# Shaping a minibinder against an MxaD family protein

The starting design is a 64-residue, three-helix minibinder lying across a largely hydrophobic surface of its target, an MxaD family protein from Mycobacteriales.

Target sequence: MARYIEETVFEAPRNVVYQLFADREGYSEFLPFTVKLVRPGATERQGVGAVHRIGVGPVGVKEEIIELVDGERIQYRVVGGLPVRSHIGTITLTDHPRGTAVHYSMESTPLIPVPDAVMVWVLRQSMSSLVVGAGREAARRGAAGRT

Starting design: MTAEEVLEELKKLIRRAKSSKDREKLIQLYLYVHFLMVFSNRGSPYYTKEDFEEFAKILRKFSD

A model of the two together, with the target as the first chain:
């Protein structure tokens, strides 16, 4: 099992940050990859049970939303496109004087023997690309809301 | 660990794979690493259409 955790502060209100992460189809507007809804959620279109494909061309992963707590937490698992026995991502949001504290964790168990350092690199790169782009977009939306 | 070191480790594992199923999983991970390297450039990763088509050819070779 490989684990990676990042803690950072986004400069936007918690509800703005939550909606940014919860509306995964919107990622294509500020990140250089495509997100498509493959299966709608049980109750809400992008809610629990929703499956998104995130990728570019023939390369991508399918992720299922497994928990949403409004304004507080988003949890998902990989259900295709990556050779893992399990992969769970958890985003937890709390208020911060400068906006929102974001705690993002990933835990992954590969199906085949792969050095832990390789898997940690994969987790770190996956998280970093999203967090940097999402942080910029959150700040932009936070600033726009103040005008 | 650098992206180049990750790719080299995965290439070694692919060469040593004992079964076609294990090799396919390793190739899938290798290609996913290339996908992640798409974000190596600040602001936007850059793959040409030609690079992407070559990538797809590699995938097809190892899918069956």
């Amino acid at each position: 099992m490989a684990r990676y955790i990042e803690e950072t502060v986004f400069e936007a209100p918690r509800n703005v940050v939550y909606q940014l992460f919860a509306d995964r189809e919107g990622y294509s507007e500020f990140l250089p990859f495509t997100v498509k809804l493959v299966r709608p959620g049980a109750t809400e279109r992008q809610g629990v049970g929703a499956v998104h494909r995130i990728g570019v061309g023939p390369v991508g992963v399918k992720e299922e939303i497994i928990e949403l707590v409004d304004g507080e937490r988003i949890q998902y698992r990989v259900v295709g496109g990556l050779p893992v026995r399990s992969h769970i991502g958890t985003i937890t949001l709390t208020d911060h004087p400068r906006g929102t504290a974001v705690h993002y964790s990933m835990e992954s168990t590969p199906l085949i023997p792969v050095p832990d350092a390789v898997m940690v690199w994969v987790l770190r790169q996956s998280m970093s690309s999203l967090v940097v782009g999402a942080g910029r977009e959150a700040a932009r939306r936070g600033a726009a809301g103040r005008t | 660990m650098t992206a180049e070191e990750v790719l080299e480790e995965l290439k070694k594992l692919i060469r040593r794979a004992k079964s076609s199923k294990d090799r396919e999983k390793l190739i899938q991970l290798y290609l996913y690493v290339h996908f992640l390297m798409v974000f190596s450039n600040r602001g936007s990763p850059y793959y040409t259409k030609e690079d992407f088509e070559e990538f797809a050819k590699i995938l097809r070779k190892f899918s069956d």

The binder's first helix rests against target Val118 and Trp121. Its second spans the site, from target Ile112 past Pro83 to Phe33, and its third covers target Val56 through Val59. All structures and binding outcomes here come from computation, not measurement.

## Leu26Tyr/Phe52Ile

Problem: What happens when helix 2 gains an aromatic ring and helix 3 gives one up?

Solution: Predicted affinity rises, and Leu26Tyr/Phe52Ile becomes the baseline. Tyr26 keeps leucine's contact with target Ile112 and reaches Pro113, hydrogen-bonding to its backbone. Ile52 retains target Val56 but loses Gly57 and Pro58. The new bond plausibly helps, though neither substitution is tested alone.

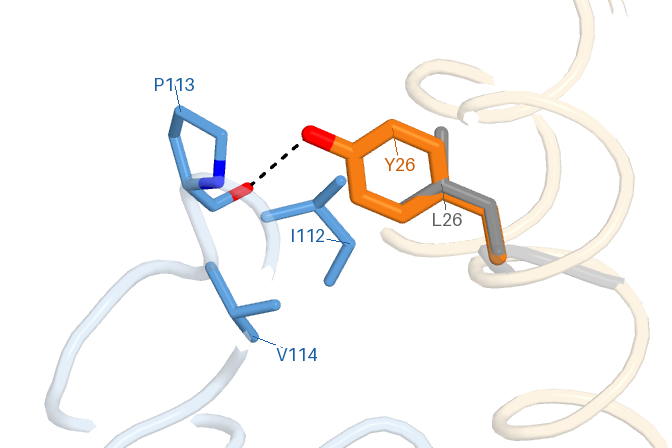
Leu26Tyr beside target Ile112, Pro113 and Val114, with the old side chain gray, the new orange and the target blue. Only one of the repeated predictions is pictured each time, with dashes for its possible hydrogen bonds; a bond that most other predictions lack is treated as absent in the text.

## Tyr47Phe/Phe55Met

Problem: How does the binder respond to losing a loop hydroxyl and a helix 3 ring?

Solution: Tyr47Phe/Phe55Met leaves predicted affinity about level, so the baseline stands. Phe47 trades a hydrogen bond to the target's Pro32 backbone for nonpolar contact with that residue. Met55 covers target Val56, Pro58 and Val59, as phenylalanine does.

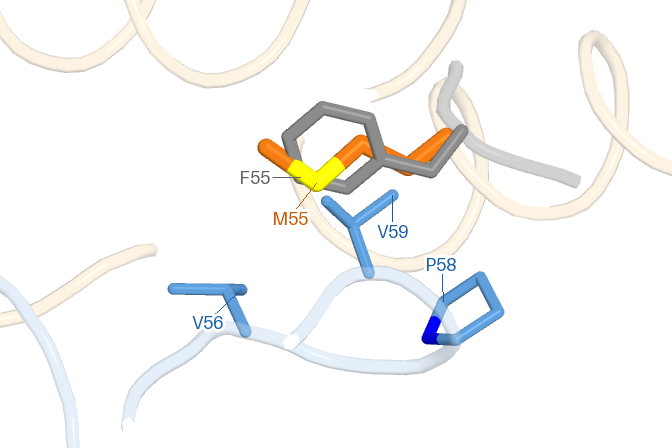
Phe55Met with target Val56, Pro58 and Val59.

## Lys25Met

Problem: Does the charge at this helix 2 position matter?

Solution: Lys25Met is predicted to bind about as well and is not kept. Both side chains lie against target Pro83, Leu111 and Ile112, suggesting that lysine contributes through its hydrocarbon stem.

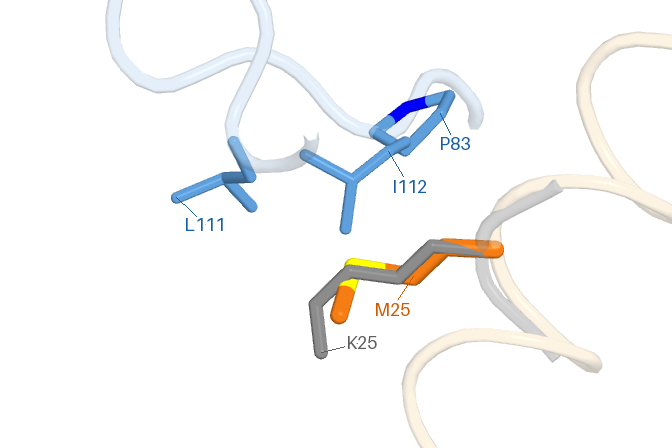
Lys25Met with target Pro83, Leu111 and Ile112.

## Glu9Arg/Tyr47Leu

Problem: What follows from reversing a helix 1 charge and putting leucine in the loop?

Solution: Predicted affinity falls with Glu9Arg/Tyr47Leu, which is dropped. Arg9 still meets target Val118. Leu47 keeps target Val56 but loses the Pro32 hydrogen bond. Unlike phenylalanine, it gains no packing in exchange, which may explain the difference.

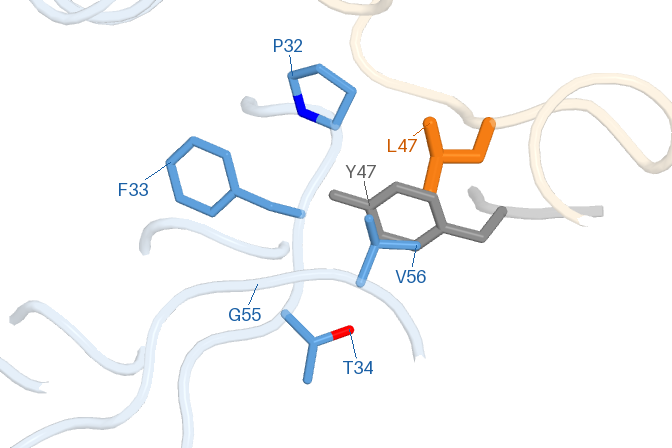
Tyr47Leu near target Pro32, Phe33 and Val56.

## Leu13Trp/Phe55Tyr

Problem: What do a bulky ring in helix 1 and a hydroxyl in helix 3 bring?

Solution: Leu13Trp/Phe55Tyr is predicted to bind more weakly and is set aside. Where Leu13 only grazes the target, Trp13 reaches its Val114, Pro115 and Val118. However, binder Glu9 and Leu10 lose target Val118, and Tyr55 loses target Val56. The tryptophan may simply displace its neighbors.

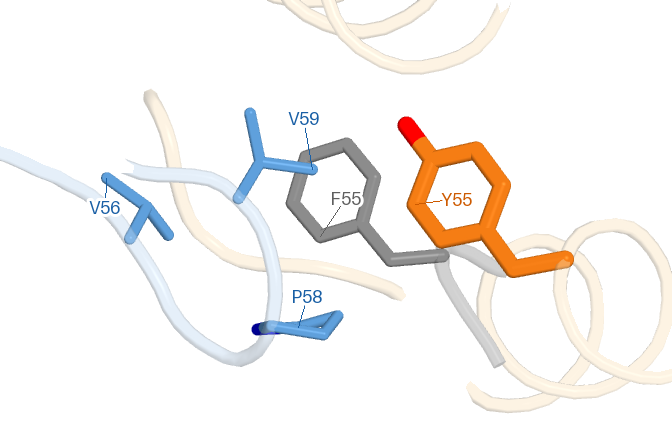
Phe55Tyr with target Val56, Pro58 and Val59.

## Thr2Ser

Problem: Does one methyl group near the binder's N-terminus count?

Solution: With Thr2Ser, predicted affinity hardly moves, and the baseline stays. Either residue merely brushes target Trp121.

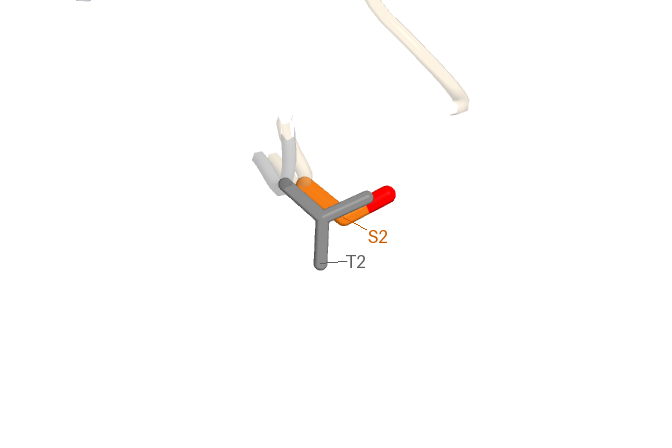
Thr2Ser, with no target residue close enough to draw.

## Lys25Tyr/Tyr26Gln/Phe39Asn

Problem: What if helix 2 gains one ring and exchanges two others for amides?

Solution: Lys25Tyr/Tyr26Gln/Phe39Asn decreases predicted affinity and is discarded. Tyr25 keeps lysine's partners, but Gln26 loses target Pro113 and its hydrogen bond. Asn39 gives up close packing with target Pro32 and Phe33, and binder Gln28 loses its bond to target Gly81. These losses cannot be weighed separately here.

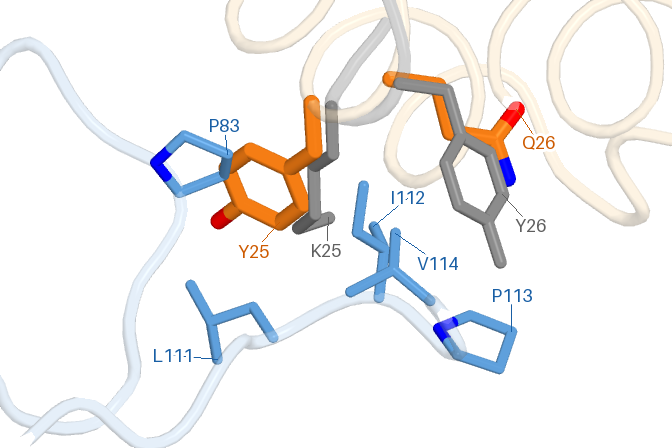
Lys25Tyr/Tyr26Gln with target Pro83, Ile112 and Pro113.

## Lys25Leu/Phe39Asn/Tyr47Gln

Problem: How does leucine at binder position 25 combine with amides at 39 and 47?

Solution: Predicted affinity is essentially unchanged for Lys25Leu/Phe39Asn/Tyr47Gln, which is not adopted. Leu25 preserves lysine's contacts, Asn39 holds only target Pro32, and Gln47 nearly leaves the surface. Binder Leu29 and Leu59 gain contacts that may compensate. Since Asn39 is tolerated here, the previous decrease more likely involves position 25 or 26.

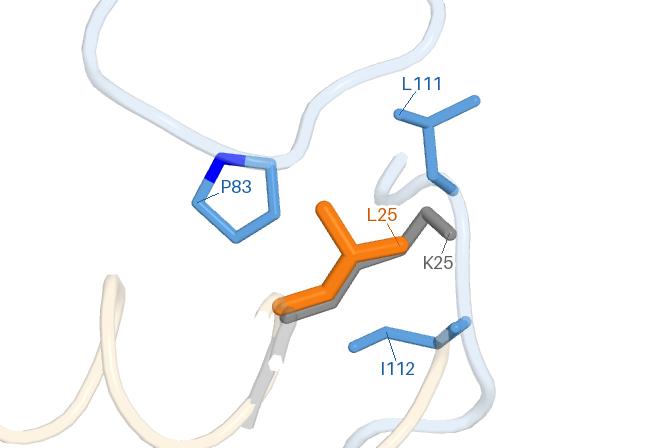
Lys25Leu with target Pro83, Leu111 and Ile112.

## Tyr26Val/Tyr32Ala/Phe35Leu

Problem: What happens when three helix 2 aromatics become smaller aliphatic residues?

Solution: Predicted affinity falls sharply, and Tyr26Val/Tyr32Ala/Phe35Leu is rejected. Binder Tyr32 nestles among target Val61, Leu82 and Val122 and hydrogen-bonds to Ser126, whereas alanine makes no stable contact. Val26 loses target Pro113, and Leu35 keeps only target Val56. Emptying the central site is probably costly, though all three substitutions remove contacts.

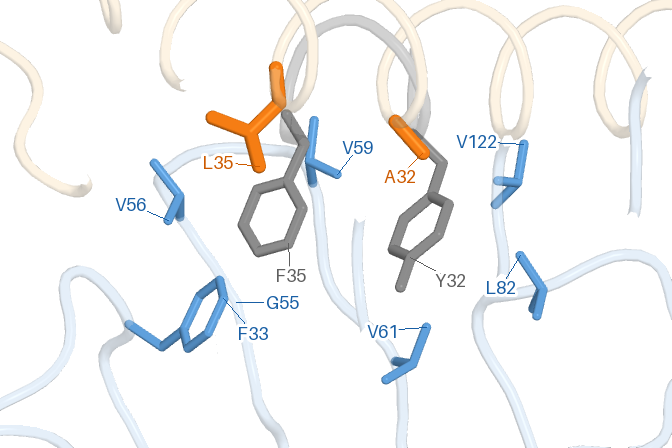
Tyr32Ala/Phe35Leu with target Val56, Val59, Val61, Leu82 and Val122.

## Thr2Ser/Ser40Ala/Ser44Val

Problem: What comes of altering three small polar residues together?

Solution: Thr2Ser/Ser40Ala/Ser44Val is predicted to bind much like the baseline, which remains. Ser2 and Ala40 skim target Trp121 and Gln125 as their predecessors do, and Val44 loses only a glancing contact with target Pro32.

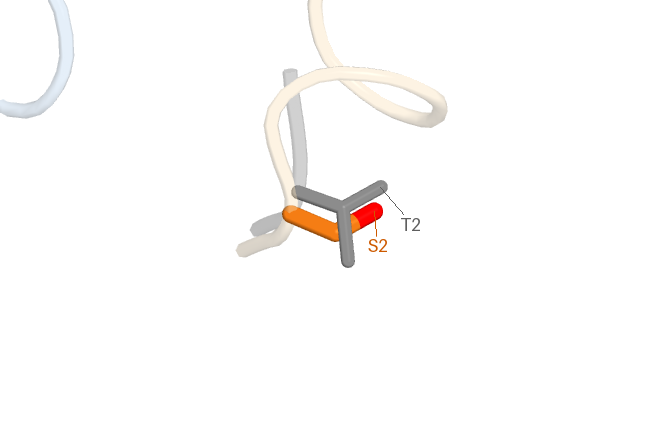
Thr2Ser, with no target residue within drawing range.

## Gln28Glu/Phe39Asn/Tyr47Phe

Problem: How does an acid in helix 2 combine with two substitutions seen earlier?

Solution: Gln28Glu/Phe39Asn/Tyr47Phe is predicted to bind more tightly and becomes the baseline. Glu28 stays against target Gly81, Leu82 and Pro83 but cannot donate glutamine's hydrogen bond. Phe47 also forfeits a bond, yet spreads over target Pro32, Phe33 and Val56, while Asn39 retains target Phe33. Broader nonpolar packing may outweigh the lost bonds, but no single substitution can claim the gain.

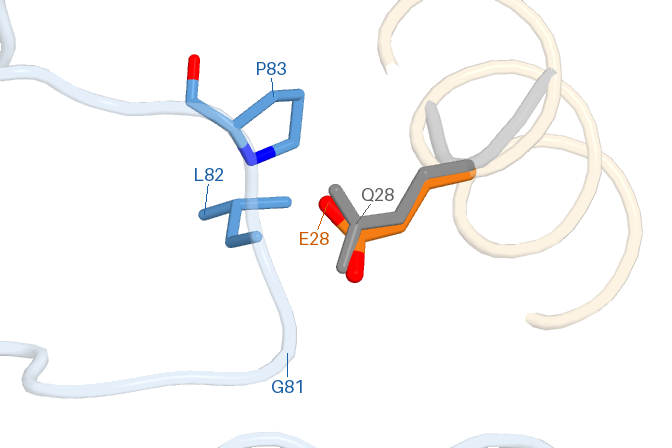
Gln28Glu with target Gly81, Leu82 and Pro83.

## Leu29Met/Phe47Ile

Problem: What do a longer chain in helix 2 and a branched one in the loop do?

Solution: Predicted affinity decreases, so Leu29Met/Phe47Ile is left behind. Met29 adds target Met119 to Pro83 and Val114, and Ile47 keeps phenylalanine's partners. These contacts do not explain the decrease. Losses elsewhere might, including binder Glu28 parting from target Leu82 and binder Ile52 from target Val56.

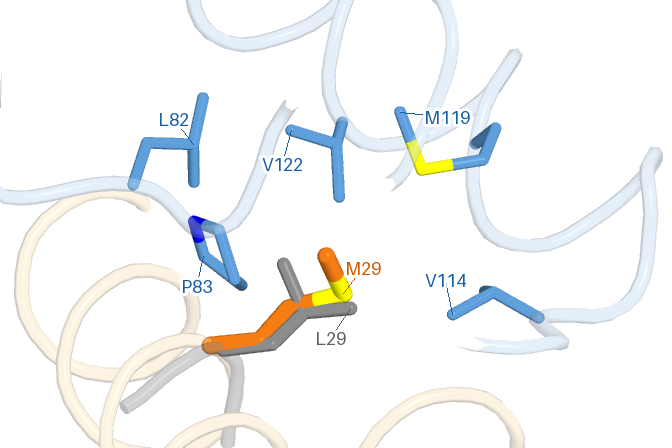
Leu29Met near target Pro83, Val114 and Met119.

## Lys25Phe

Problem: How does a ring at binder position 25 fare on its own?

Solution: Lys25Phe is predicted to bind far worse and is dropped. Phe25 exchanges target Leu111 for Val114, while binder Glu28 loses target Gly81, Leu82 and Pro83. With methionine and leucine tolerated earlier, and tyrosine part of a losing candidate, the likely trouble is a rigid ring crowding these target loops.

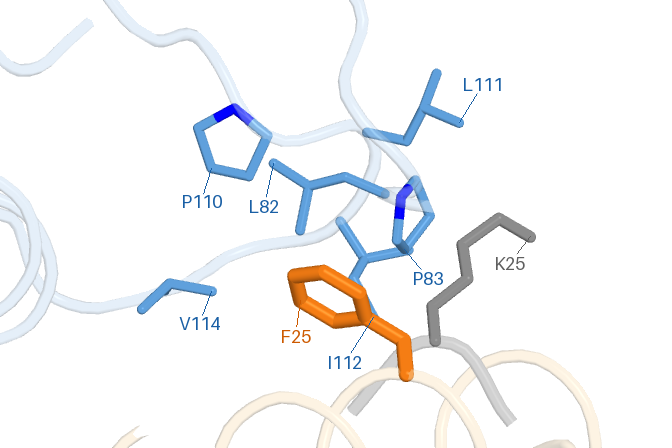
Lys25Phe near target Pro83, Leu111, Ile112 and Val114.

## Phe35Met

Problem: What happens when a flexible thioether replaces this helix 2 ring?

Solution: Phe35Met increases predicted affinity and is carried forward. Met35 keeps target Val56 and Val59 but, in this candidate, loses Phe33. Added contact therefore cannot explain the gain; methionine may adapt more easily to the two strand valines.

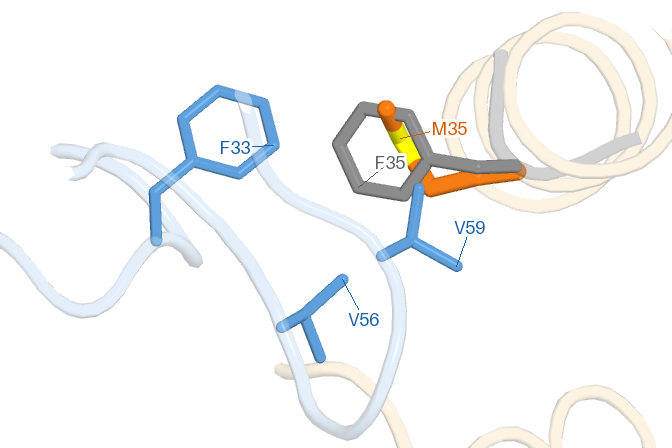
Phe35Met with target Phe33, Val56 and Val59.

## Glu9Ile/Tyr46Lys/Phe55Met

Problem: What if helix 1 sheds a charge, the loop gains one and helix 3 takes methionine?

Solution: Predicted affinity rises, making Glu9Ile/Tyr46Lys/Phe55Met the baseline. Ile9 offers a nonpolar surface to target Val118 and now Pro115. Where Tyr46 scarcely reaches target Pro32, Lys46 lies against it and hydrogen-bonds to the backbone of target Ser28 and Leu31. Met55 keeps the same partners and appeared in a neutral pair earlier, so the other two substitutions seem likelier contributors.

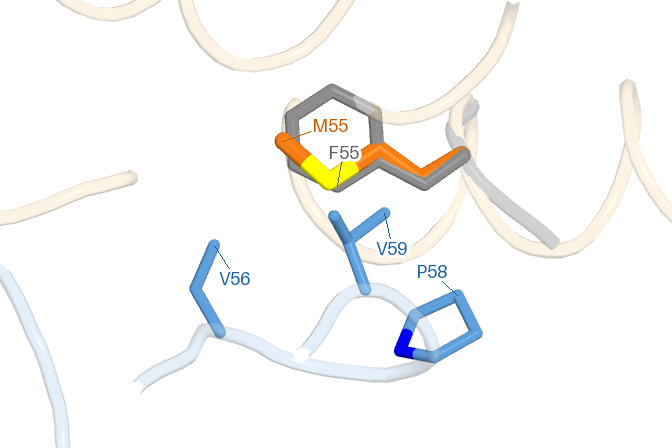
Phe55Met beside target Val56, Pro58 and Val59.

## Leu36Ile/Ala56Phe/Leu59Val

Problem: What results from reshaping nonpolar side chains in helices 2 and 3?

Solution: Leu36Ile/Ala56Phe/Leu59Val is predicted to bind worse and is not kept. Ile36 retains target Trp121 and Gln125. Phe56 and Val59 turn faint contacts with target Pro58 into closer ones, and the ring adds target Gly57. The contacts leave this decrease unexplained.

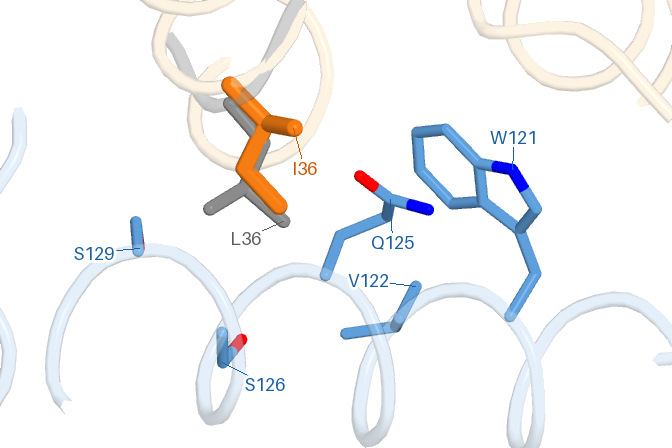
Leu36Ile near target Trp121, Val122 and Gln125.

## The resulting design

The best design carries Glu9Ile/Leu26Tyr/Gln28Glu/Phe35Met/Phe39Asn/Tyr46Lys/Tyr47Phe/Phe52Ile/Phe55Met. It is predicted to bind far more tightly than the starting design, with a confidently modelled interface.

Final sequence: MTAEEVLEILKKLIRRAKSSKDREKYIELYLYVHMLMVNSNRGSPKFTKEDIEEMAKILRKFSD

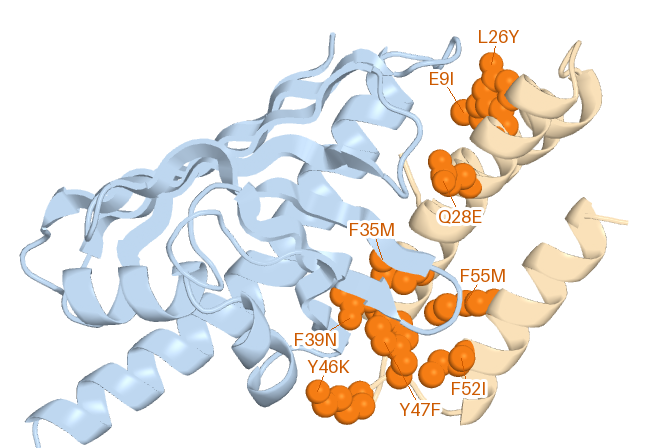
The final complex, with the target pale blue, the binder pale orange and side chains that differ from the start as orange spheres.

## What this target wants

The predictions favor a mostly nonpolar binder face built around helix 2. Tyr32 fills the central site and bonds to target Ser126, with Leu29, Val33 and Leu36 alongside. Methionine is preferred to phenylalanine at binder position 35. On the flanks, Ile9 meets target Pro115 and Val118, while Phe47, Ile52 and Met55 gather around target Val56.

Exposed target backbone offers polar anchors: the favored designs use Tyr26 to reach target Pro113 and Lys46 to reach target Ser28 and Leu31. Binder position 25 suits an aliphatic stem, whether lysine, methionine or leucine.

The predictions disfavor a ring at position 25 and shrinking positions 26, 32 and 35 together. Candidates with bulky rings at 13 or 56 also fare worse despite new contacts, so extra bulk at the edges is no sure route to higher predicted affinity.